# Side-chain swaps in a nanobody against a DUF469 family protein

The surface this nanobody covers centers on a patch of largely nonpolar strand residues, flanked by an acidic helical region and a loop near the target's C terminus. The target is a DUF469 family protein from Pseudomonadota, possibly a single domain of it. All structures and binding effects here are predictions, not experimental findings.

Target sequence: MLKPVSKPRSRRLRKKLHIDEFQQLGFRIEFKLRPGMTDAQEDNFWDEFILEAIEANQLLFAGSETGFVVPMGSVSATPEHQQRVQTWLKARLEVFSVNIGPLMDAWYPESL

Starting nanobody: QVQLVETGGGLVQPGGSLKLSCAASGSIFEFLTLGWYRQAPGKQRELVATMSSNGRIKSEDSVKGRFTISRDNAKNTVYLQMNSLKPEDTAVYYCNASLSRGGRYAYWGQGTQVTVSS

Here is the predicted structure of the unmutated complex.
Amino acid sequence: MLKPVSKPRSRRLRKKLHIDEFQQLGFRIEFKLRPGMTDAQEDNFWDEFILEAIEANQLLFAGSETGFVVPMGSVSATPEHQQRVQTWLKARLEVFSVNIGPLMDAWYPESL
Amino acid sequence: QVQLVETGGGLVQPGGSLKLSCAASGSIFEFLTLGWYRQAPGKQRELVATMSSNGRIKSEDSVKGRFTISRDNAKNTVYLQMNSLKPEDTAVYYCNASLSRGGRYAYWGQGTQVTVSS
Repeated sequence: MLKPVSKPRSRRLRKKLHIDEFQQLGFRIEFKLRPGMTDAQEDNFWDEFILEAIEANQLLFAGSETGFVVPMGSVSATPEHQQRVQTWLKARLEVFSVNIGPLMDAWYPESL
Repeated sequence: QVQLVETGGGLVQPGGSLKLSCAASGSIFEFLTLGWYRQAPGKQRELVATMSSNGRIKSEDSVKGRFTISRDNAKNTVYLQMNSLKPEDTAVYYCNASLSRGGRYAYWGQGTQVTVSS
């Protein structure tokens, strides 16, 4: 997919497209849940994860045990966001491994 | 803006087939729950099929066995193969990509018309 850069754009459009000063960084995460959880236990874990680790920090999440985190609005993710998500996951008894990826452009991956 | 762009709609006879495509963007694409919804005139938008990032599929009962959702992460594209089309399948079909579980944060395409008539 190509970055839409063909002519000067208004601030409103640059913000809508996540380009220039509105580049939005996010990060990948991977974690593993212990086997043998019931559907109800998994649903409760995911509800708490989304509420407490993600939305309470003004973040959004896409995926499952492998996923991507991006902040609400147009701001970029920060190392503090990465640390908060990692800390929350590492404190959970349901989680036995956590891997937090580097900050990266959520919308326009680098090309060579 | 990040865009979802649907293609593949058109006019088809009952019993015919169409394949809808929806191209999306971003490093985030492989993690999104992708889906197809449809809206017939005078009706509410309804789910047709979704596919989670880990491949789980959910389909409306009336399309099971006839419609197949698939995705190609290398092309950032989700597909809907529609077979054995019926007049009641006539609708505008919308591509959807959602963040956060439960679908509270989503991106929508502009839609593509599918018309099934003899």

Numbering is sequential along each chain. Every swap is in the nanobody, and each mutant is built on and compared with the best design so far, called the reference.

## p.Leu99Ser and p.Ser100Tyr

Binding-wise, this CDR3 mutant is predicted to be impaired. In the starting design, Leu99 rests against target Leu60 and Ala62, while Ser100 hydrogen-bonds to the target's Phe61 backbone. The mutant cannot be placed reliably, so the effects of shrinking one side chain and enlarging its neighbor remain unresolved.

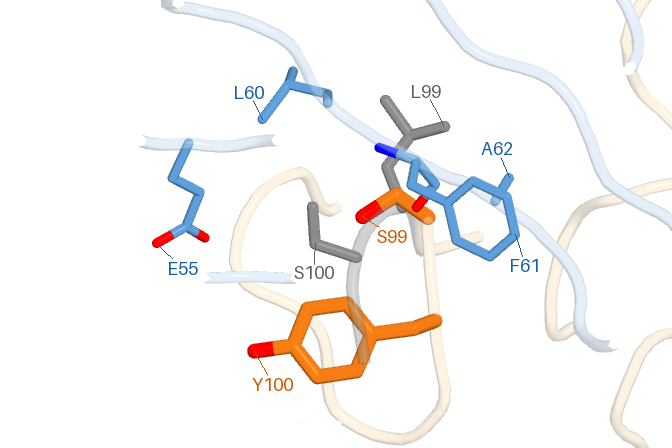
p.Leu99Ser and p.Ser100Tyr, laid onto the earlier pose, with old side chains gray, new ones orange and target Glu55, Leu60, Phe61 and Ala62 blue. Throughout, dashed lines are the polar contacts of just the one model drawn; the text follows the consensus of the predictions, so the two can differ.

## p.Ser27Val and p.Leu99Asp

Predicted binding by this mutant resembles that of the reference, which stays in place. In CDR1, Val27 gives up serine's hydrogen bond to target Asp105, keeps the backbone bond to Ala106 and adds contact with Phe68 and Pro109. In CDR3, Asp99 only grazes target Phe61, and Ser100 loses its backbone pairing there. Gains and losses may cancel.

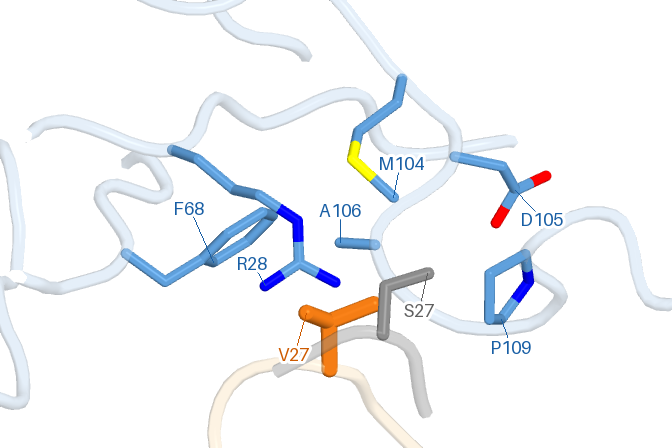
p.Ser27Val near target Phe68, Asp105, Ala106 and Pro109.

## p.Ser27Asp

This mutant's predicted affinity sinks below that of the reference. Ser27 hydrogen-bonds to the backbone of target Asp105 and Ala106, whereas the aspartate version has no dependable pose. A negative charge plausibly sits poorly beside backbone carbonyls and an acidic residue.

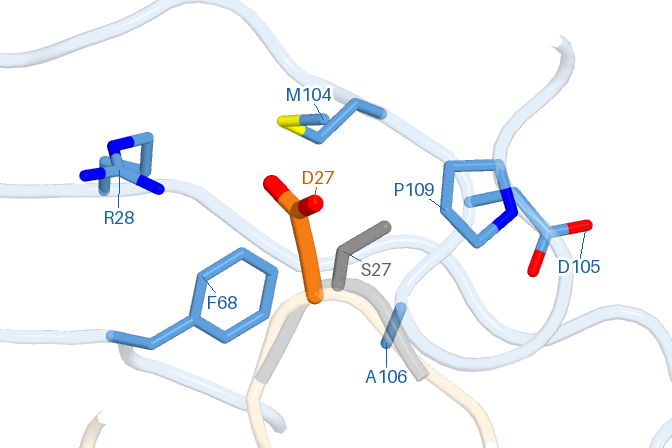
p.Ser27Asp near target Met104, Asp105 and Ala106.

## p.Ile28Tyr and p.Phe31Leu

Against the target, this CDR1 mutant is predicted to perform far better than the reference, and it replaces it. Tyr28 retains isoleucine's contacts with target Ala62 and Phe68 and reaches Val70, giving up Trp107 and a backbone bond to Ala106. Leu31 loses phenylalanine's contact with target Arg28 but keeps Ala62, Thr66, Gly67, Phe68 and the backbone bond to Gly63.

Framework Gln1 now meets target Val70 and bonds to Pro71, and the nanobody's Ser27 backbone bonds to target Arg28. Redistributing bulk may seat the loop better, though neither swap can be credited alone.

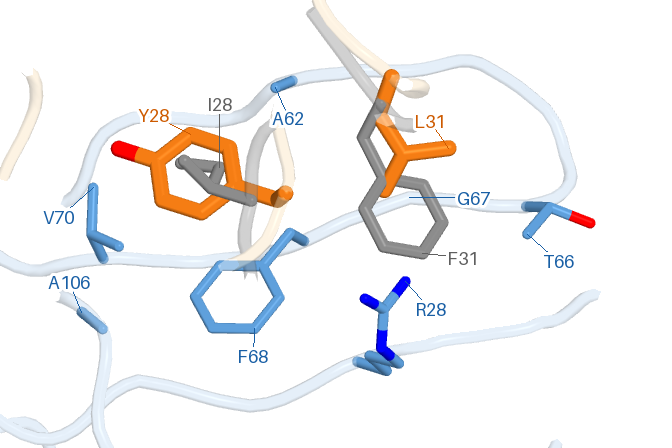
p.Ile28Tyr and p.Phe31Leu near target Arg28, Ala62, Phe68 and Val70.

## p.Arg101Ile and p.Arg104Asn

Binding-wise, this CDR3 mutant is modelled as impaired. Arg101 lies against target Trp46 and Ile50, but Ile101 reaches only Trp46. Asn104 cannot reproduce arginine's salt bridge to target Glu55. The nanobody shifts, losing the recently gained Gln1 and Ser27 contacts. Removing positive charge beside an acidic region is a plausible cause.

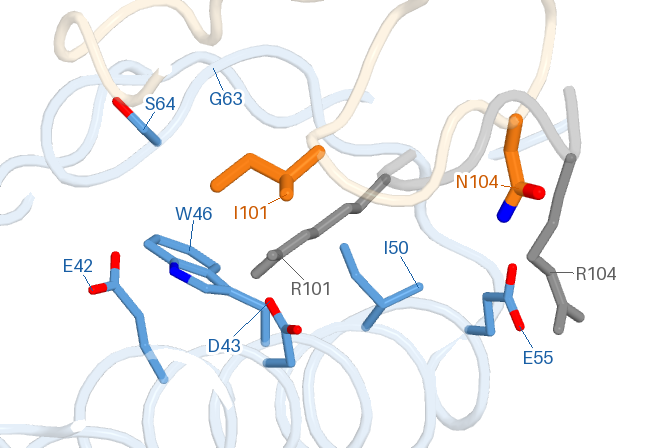
p.Arg101Ile and p.Arg104Asn near target Trp46, Ile50 and Glu55.

## p.Ser100Asp and p.Arg101Phe

Computed binding by this mutant trails that of the reference by a wide margin. The original CDR3 pair links to the target's Phe61 backbone and covers Trp46 and Ile50. No trustworthy pose emerges after the swaps, which together make the loop more negative and so may suit this acidic surface badly.

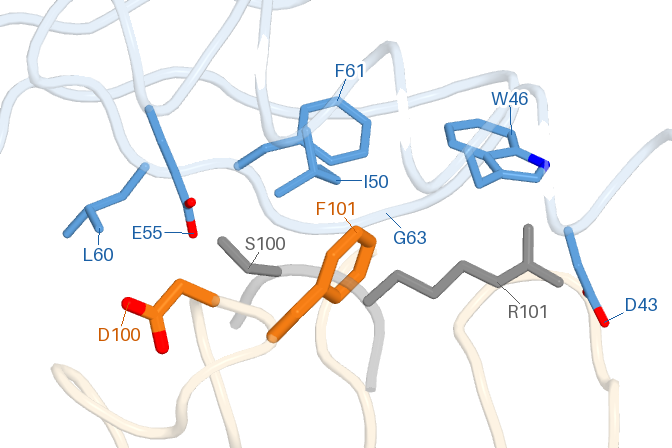
p.Ser100Asp and p.Arg101Phe near target Asp43, Trp46, Ile50 and Phe61.

## p.Leu31His

This mutant's expected affinity falls far below that of the reference. Leu31 in CDR1 covers target Ala62, Thr66, Gly67 and Phe68, and with histidine the binding position becomes uncertain. Since phenylalanine also occupies this spot, the likelier problem is the polarity of histidine's ring rather than its size.

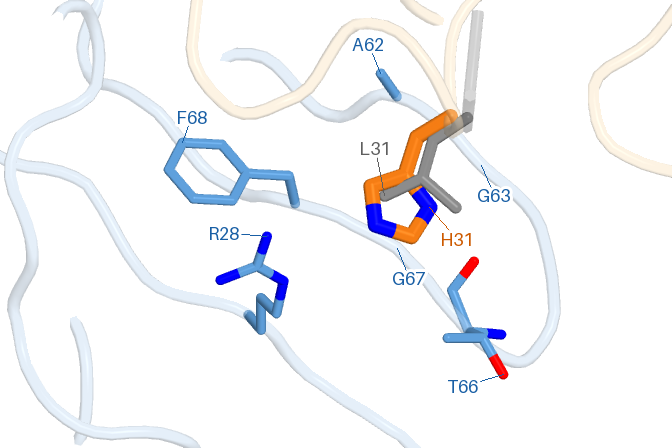
p.Leu31His near target Ala62, Gly63, Thr66 and Phe68.

## p.Ser27Asp and p.Leu32Asn

Against the target, this CDR1 mutant is predicted to perform far worse than the reference. Ser27 bonds to target Arg28, Asp105 and Ala106, while Leu32 only brushes Ala62. The mutant's placement is unresolved. Aspartate at 27 is already unfavorable alone in the starting design, and the asparagine's share is unknown.

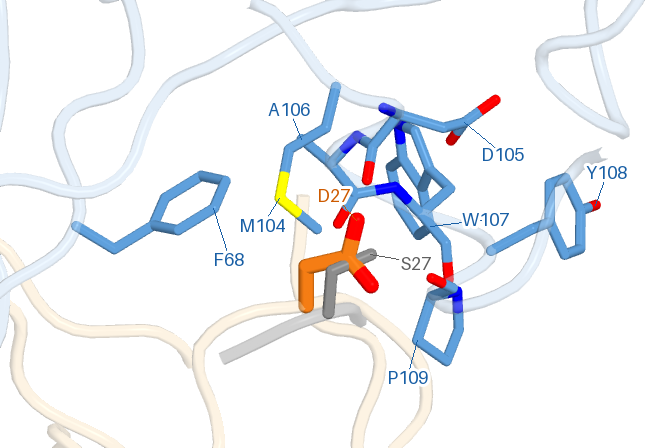
p.Ser27Asp, laid onto the earlier pose, near target Asp105, Ala106 and Pro109.

## p.Tyr105Trp

In predicted binding, this CDR3 mutant is impaired. Tyr105 touches target Glu55, Leu60 and Met72, and tryptophan keeps the nonpolar partners but loses Glu55. The nanobody moves, and Gln1 leaves target Val70 and Pro71. The larger ring may not fit in the original orientation.

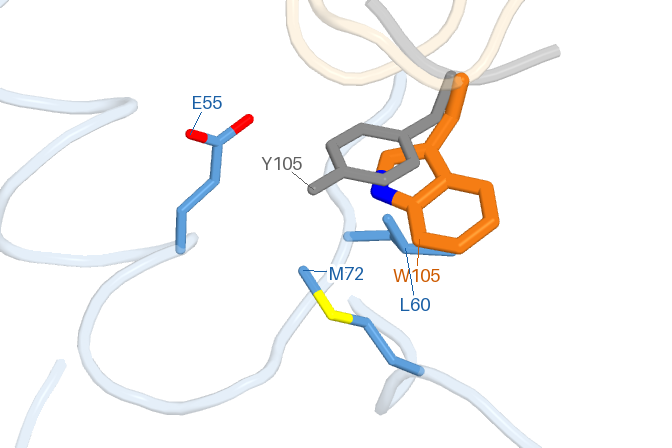
p.Tyr105Trp near target Glu55, Leu60 and Met72.

## p.Arg101Ser

Modelled binding by this mutant lags far behind that of the reference. Serine loses arginine's contact with target Trp46 and scarcely reaches Ile50. This isolated CDR3 swap shows that Arg101 matters, probably because it offers both a long side chain to cover these helix residues and a positive charge near acidic ones.

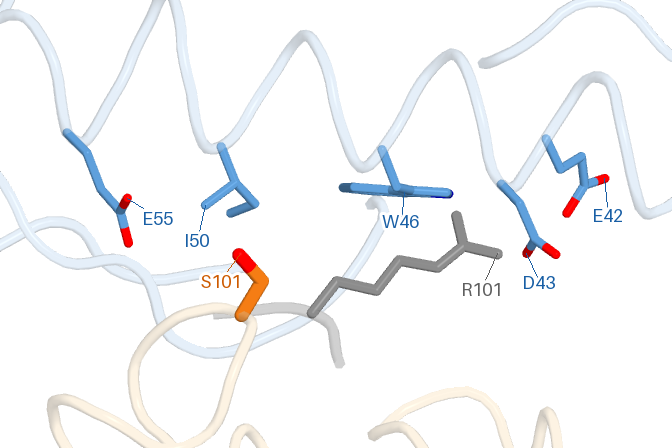
p.Arg101Ser near target Asp43, Trp46 and Ile50.

## p.Tyr28Leu and p.Arg104Phe

This mutant's predicted affinity drops far below that of the reference. In CDR1, Leu28 keeps target Phe68 but loses tyrosine's contacts with Ala62 and Val70. In CDR3, Phe104 still touches target Glu55 but cannot form a salt bridge. The pose changes, and new contacts from the nanobody's Ser53 and Asn54 to target Ser64 evidently do not compensate.

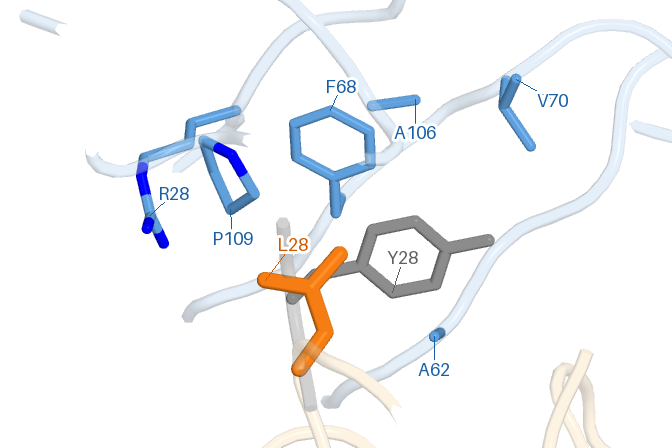
p.Tyr28Leu near target Ala62, Phe68 and Val70.

## p.Leu32Arg and p.Tyr105Phe

Against the target, this mutant is expected to perform far worse than the reference. In CDR1, Arg32 finds no lasting partner, where leucine skims target Ala62. In CDR3, Phe105 keeps target Leu60 and Met72 but loses Glu55, and the nanobody repositions. Either the added charge or the missing hydroxyl could be responsible.

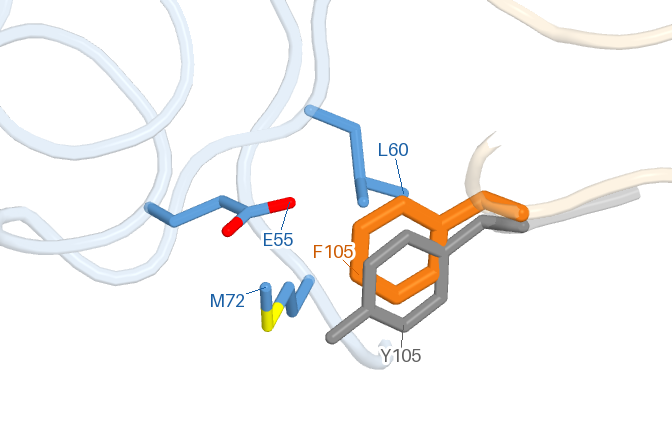
p.Tyr105Phe near target Glu55, Leu60 and Met72.

## p.Tyr28His

Binding-wise, this CDR1 mutant is predicted to be severely impaired. Histidine holds none of tyrosine's contacts with target Ala62, Phe68 and Val70. The nanobody settles differently, with its Ser53 bonded to target Ser64 and its Arg56 paired with target Glu42. A smaller, more polar ring appears inadequate for this nonpolar patch.

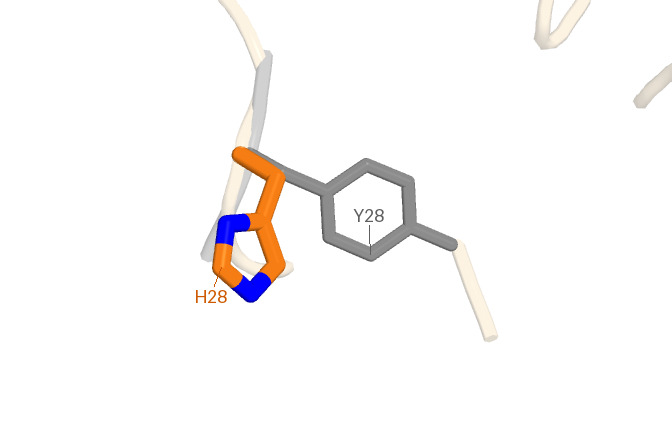
p.Tyr28His, with the old binder laid onto the new pose and no target residue close enough to draw.

## p.Tyr28Ile and p.Arg101Phe

Computed binding by this mutant falls well short of that of the reference. Restoring isoleucine in CDR1, now alongside Leu31, leaves position 28 without a stable contact, and the pose shifts. In CDR3, Phe101 preserves contact with target Trp46 and Ile50 but lacks arginine's charge. Both swaps may contribute.

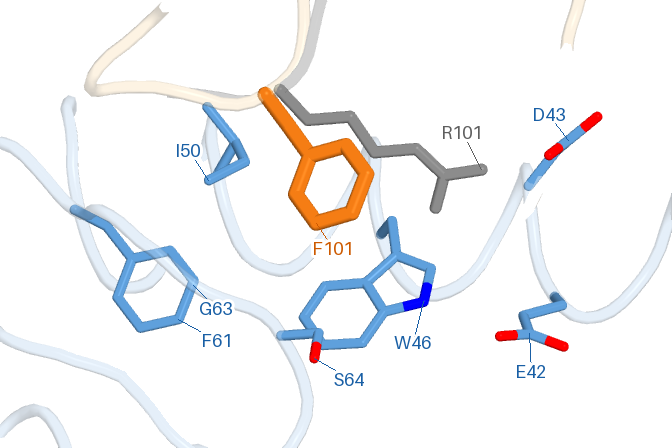
p.Arg101Phe near target Trp46, Ile50 and Phe61.

## p.Ser100Asp and p.Arg101Leu

This CDR3 mutant's modelled affinity sinks far below that of the reference. Leu101 keeps target Trp46 and Ile50 and adds Phe61. However, Asp100 loses serine's backbone pairing with target Phe61, and Leu31 loses its bond to target Gly63. Extra nonpolar contact apparently cannot offset the lost bonds and more negative charge.

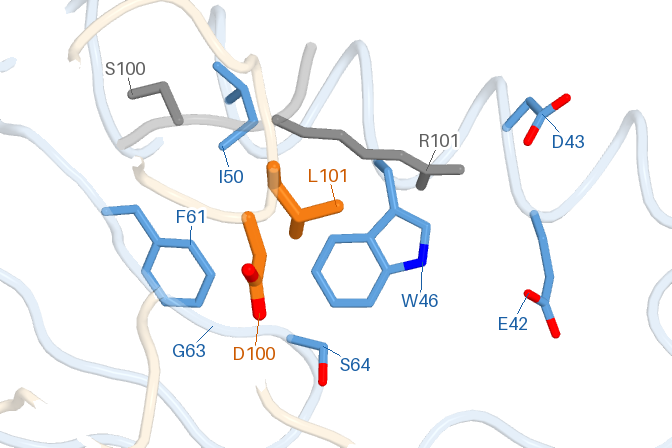
p.Ser100Asp and p.Arg101Leu near target Trp46, Ile50, Phe61 and Gly63.

## p.Arg101Asp

Against the target, this CDR3 mutant is predicted to perform much worse than the reference. Arginine's seat on target Trp46 and Ile50 gives way to a pose too uncertain to interpret. Aspartate is short and negative, so it probably both uncovers these residues and repels the acidic helix.

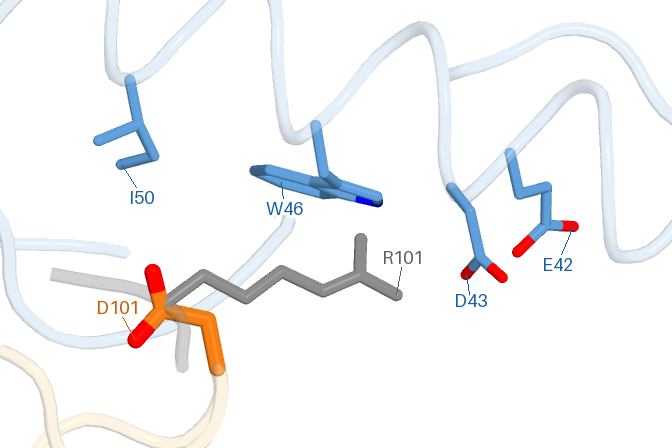
p.Arg101Asp near target Glu42, Asp43, Trp46 and Ile50.

## p.Ser27Trp and p.Ser100Phe

Binding-wise, this mutant is computed to be impaired. In CDR1, Trp27 touches target Phe68 but loses serine's hydrogen bonds to Arg28, Asp105 and Ala106. In CDR3, Phe100 trades the backbone bond to target Phe61 for nonpolar contact with Trp46, Ile50 and Phe61. The nanobody is displaced, suggesting that the rings together are too bulky for the original fit.

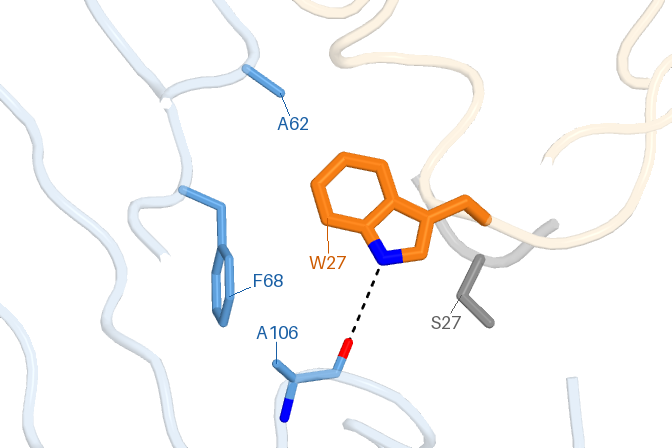
p.Ser27Trp, with the old binder laid onto the new pose, near target Ala62, Phe68 and Ala106.

## p.Gly26Asn

Predicted binding by this CDR1 mutant surpasses that of the reference, and the swap is kept. Glycine's backbone bond to target Trp107 disappears, and asparagine only lightly meets Ala106 and Trp107, so its own contacts do not explain the gain. Tyr28 adds contact with target Ala106, and Leu99 with target Phe61, which suggests an indirect improvement in fit.

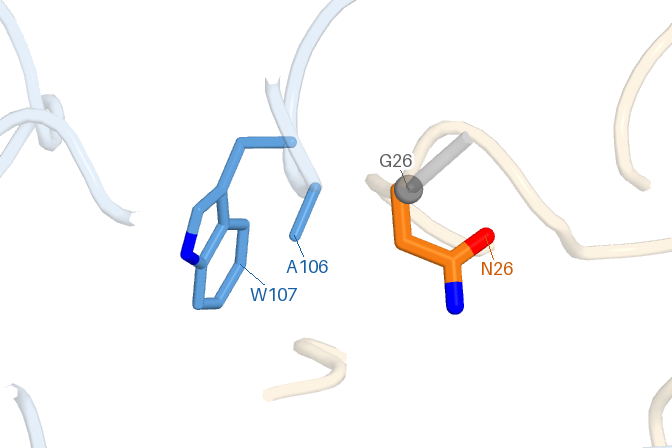
p.Gly26Asn near target Ala106 and Trp107.

## The resulting design

The best design carries p.Gly26Asn, p.Ile28Tyr and p.Phe31Leu. It is predicted to bind far better than the starting nanobody, with moderate confidence in the modelled interface.

Final nanobody: QVQLVETGGGLVQPGGSLKLSCAASNSYFELLTLGWYRQAPGKQRELVATMSSNGRIKSEDSVKGRFTISRDNAKNTVYLQMNSLKPEDTAVYYCNASLSRGGRYAYWGQGTQVTVSS

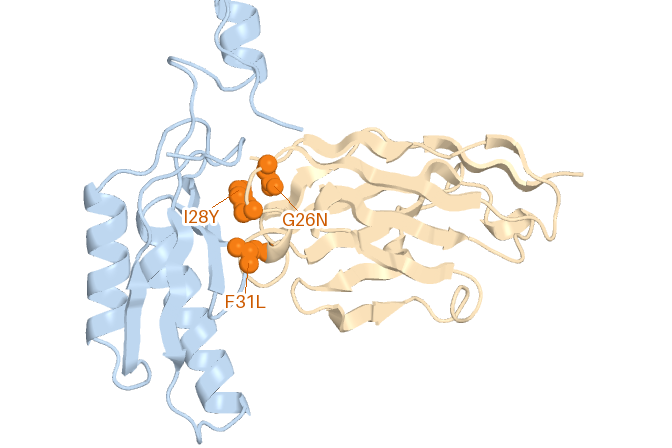
The final complex, with the target pale blue, the nanobody pale orange and side chains that differ from the start as orange spheres.

## What the target wants

In CDR1, the predictions favor Tyr28 paired with Leu31 over the target's Ala62 and Phe68, and they disfavor histidine at either position. Asparagine is preferred to glycine at 26. Position 27 appears to suit a small, uncharged side chain, with serine bonding to the target's Asp105 and Ala106 backbone. In the final model, the nanobody's Glu30 also pairs with target Arg28, and Gln1 rests on target Val70, although neither is tested by a swap.

In CDR3, the predictions favor arginine at 101, which in the final model covers target Trp46 and forms salt bridges with Asp43 and Asp47. They also favor Tyr105 over tryptophan against target Glu55, Leu60 and Met72. Ser100, bonded to the target's Phe61 backbone, and Arg104, paired with target Glu55, look worth keeping, though both are changed only in double mutants. Leu99 covers the target's Leu60 to Ala62 stretch but may be more tolerant.

The predictions argue against aspartate at 27 or 101, against shortening 101, and against trading backbone hydrogen bonds for bulk. Every swap that shifts the pose and pulls Gln1 off the target's strand comes with weaker predicted binding, whatever contacts it gains elsewhere.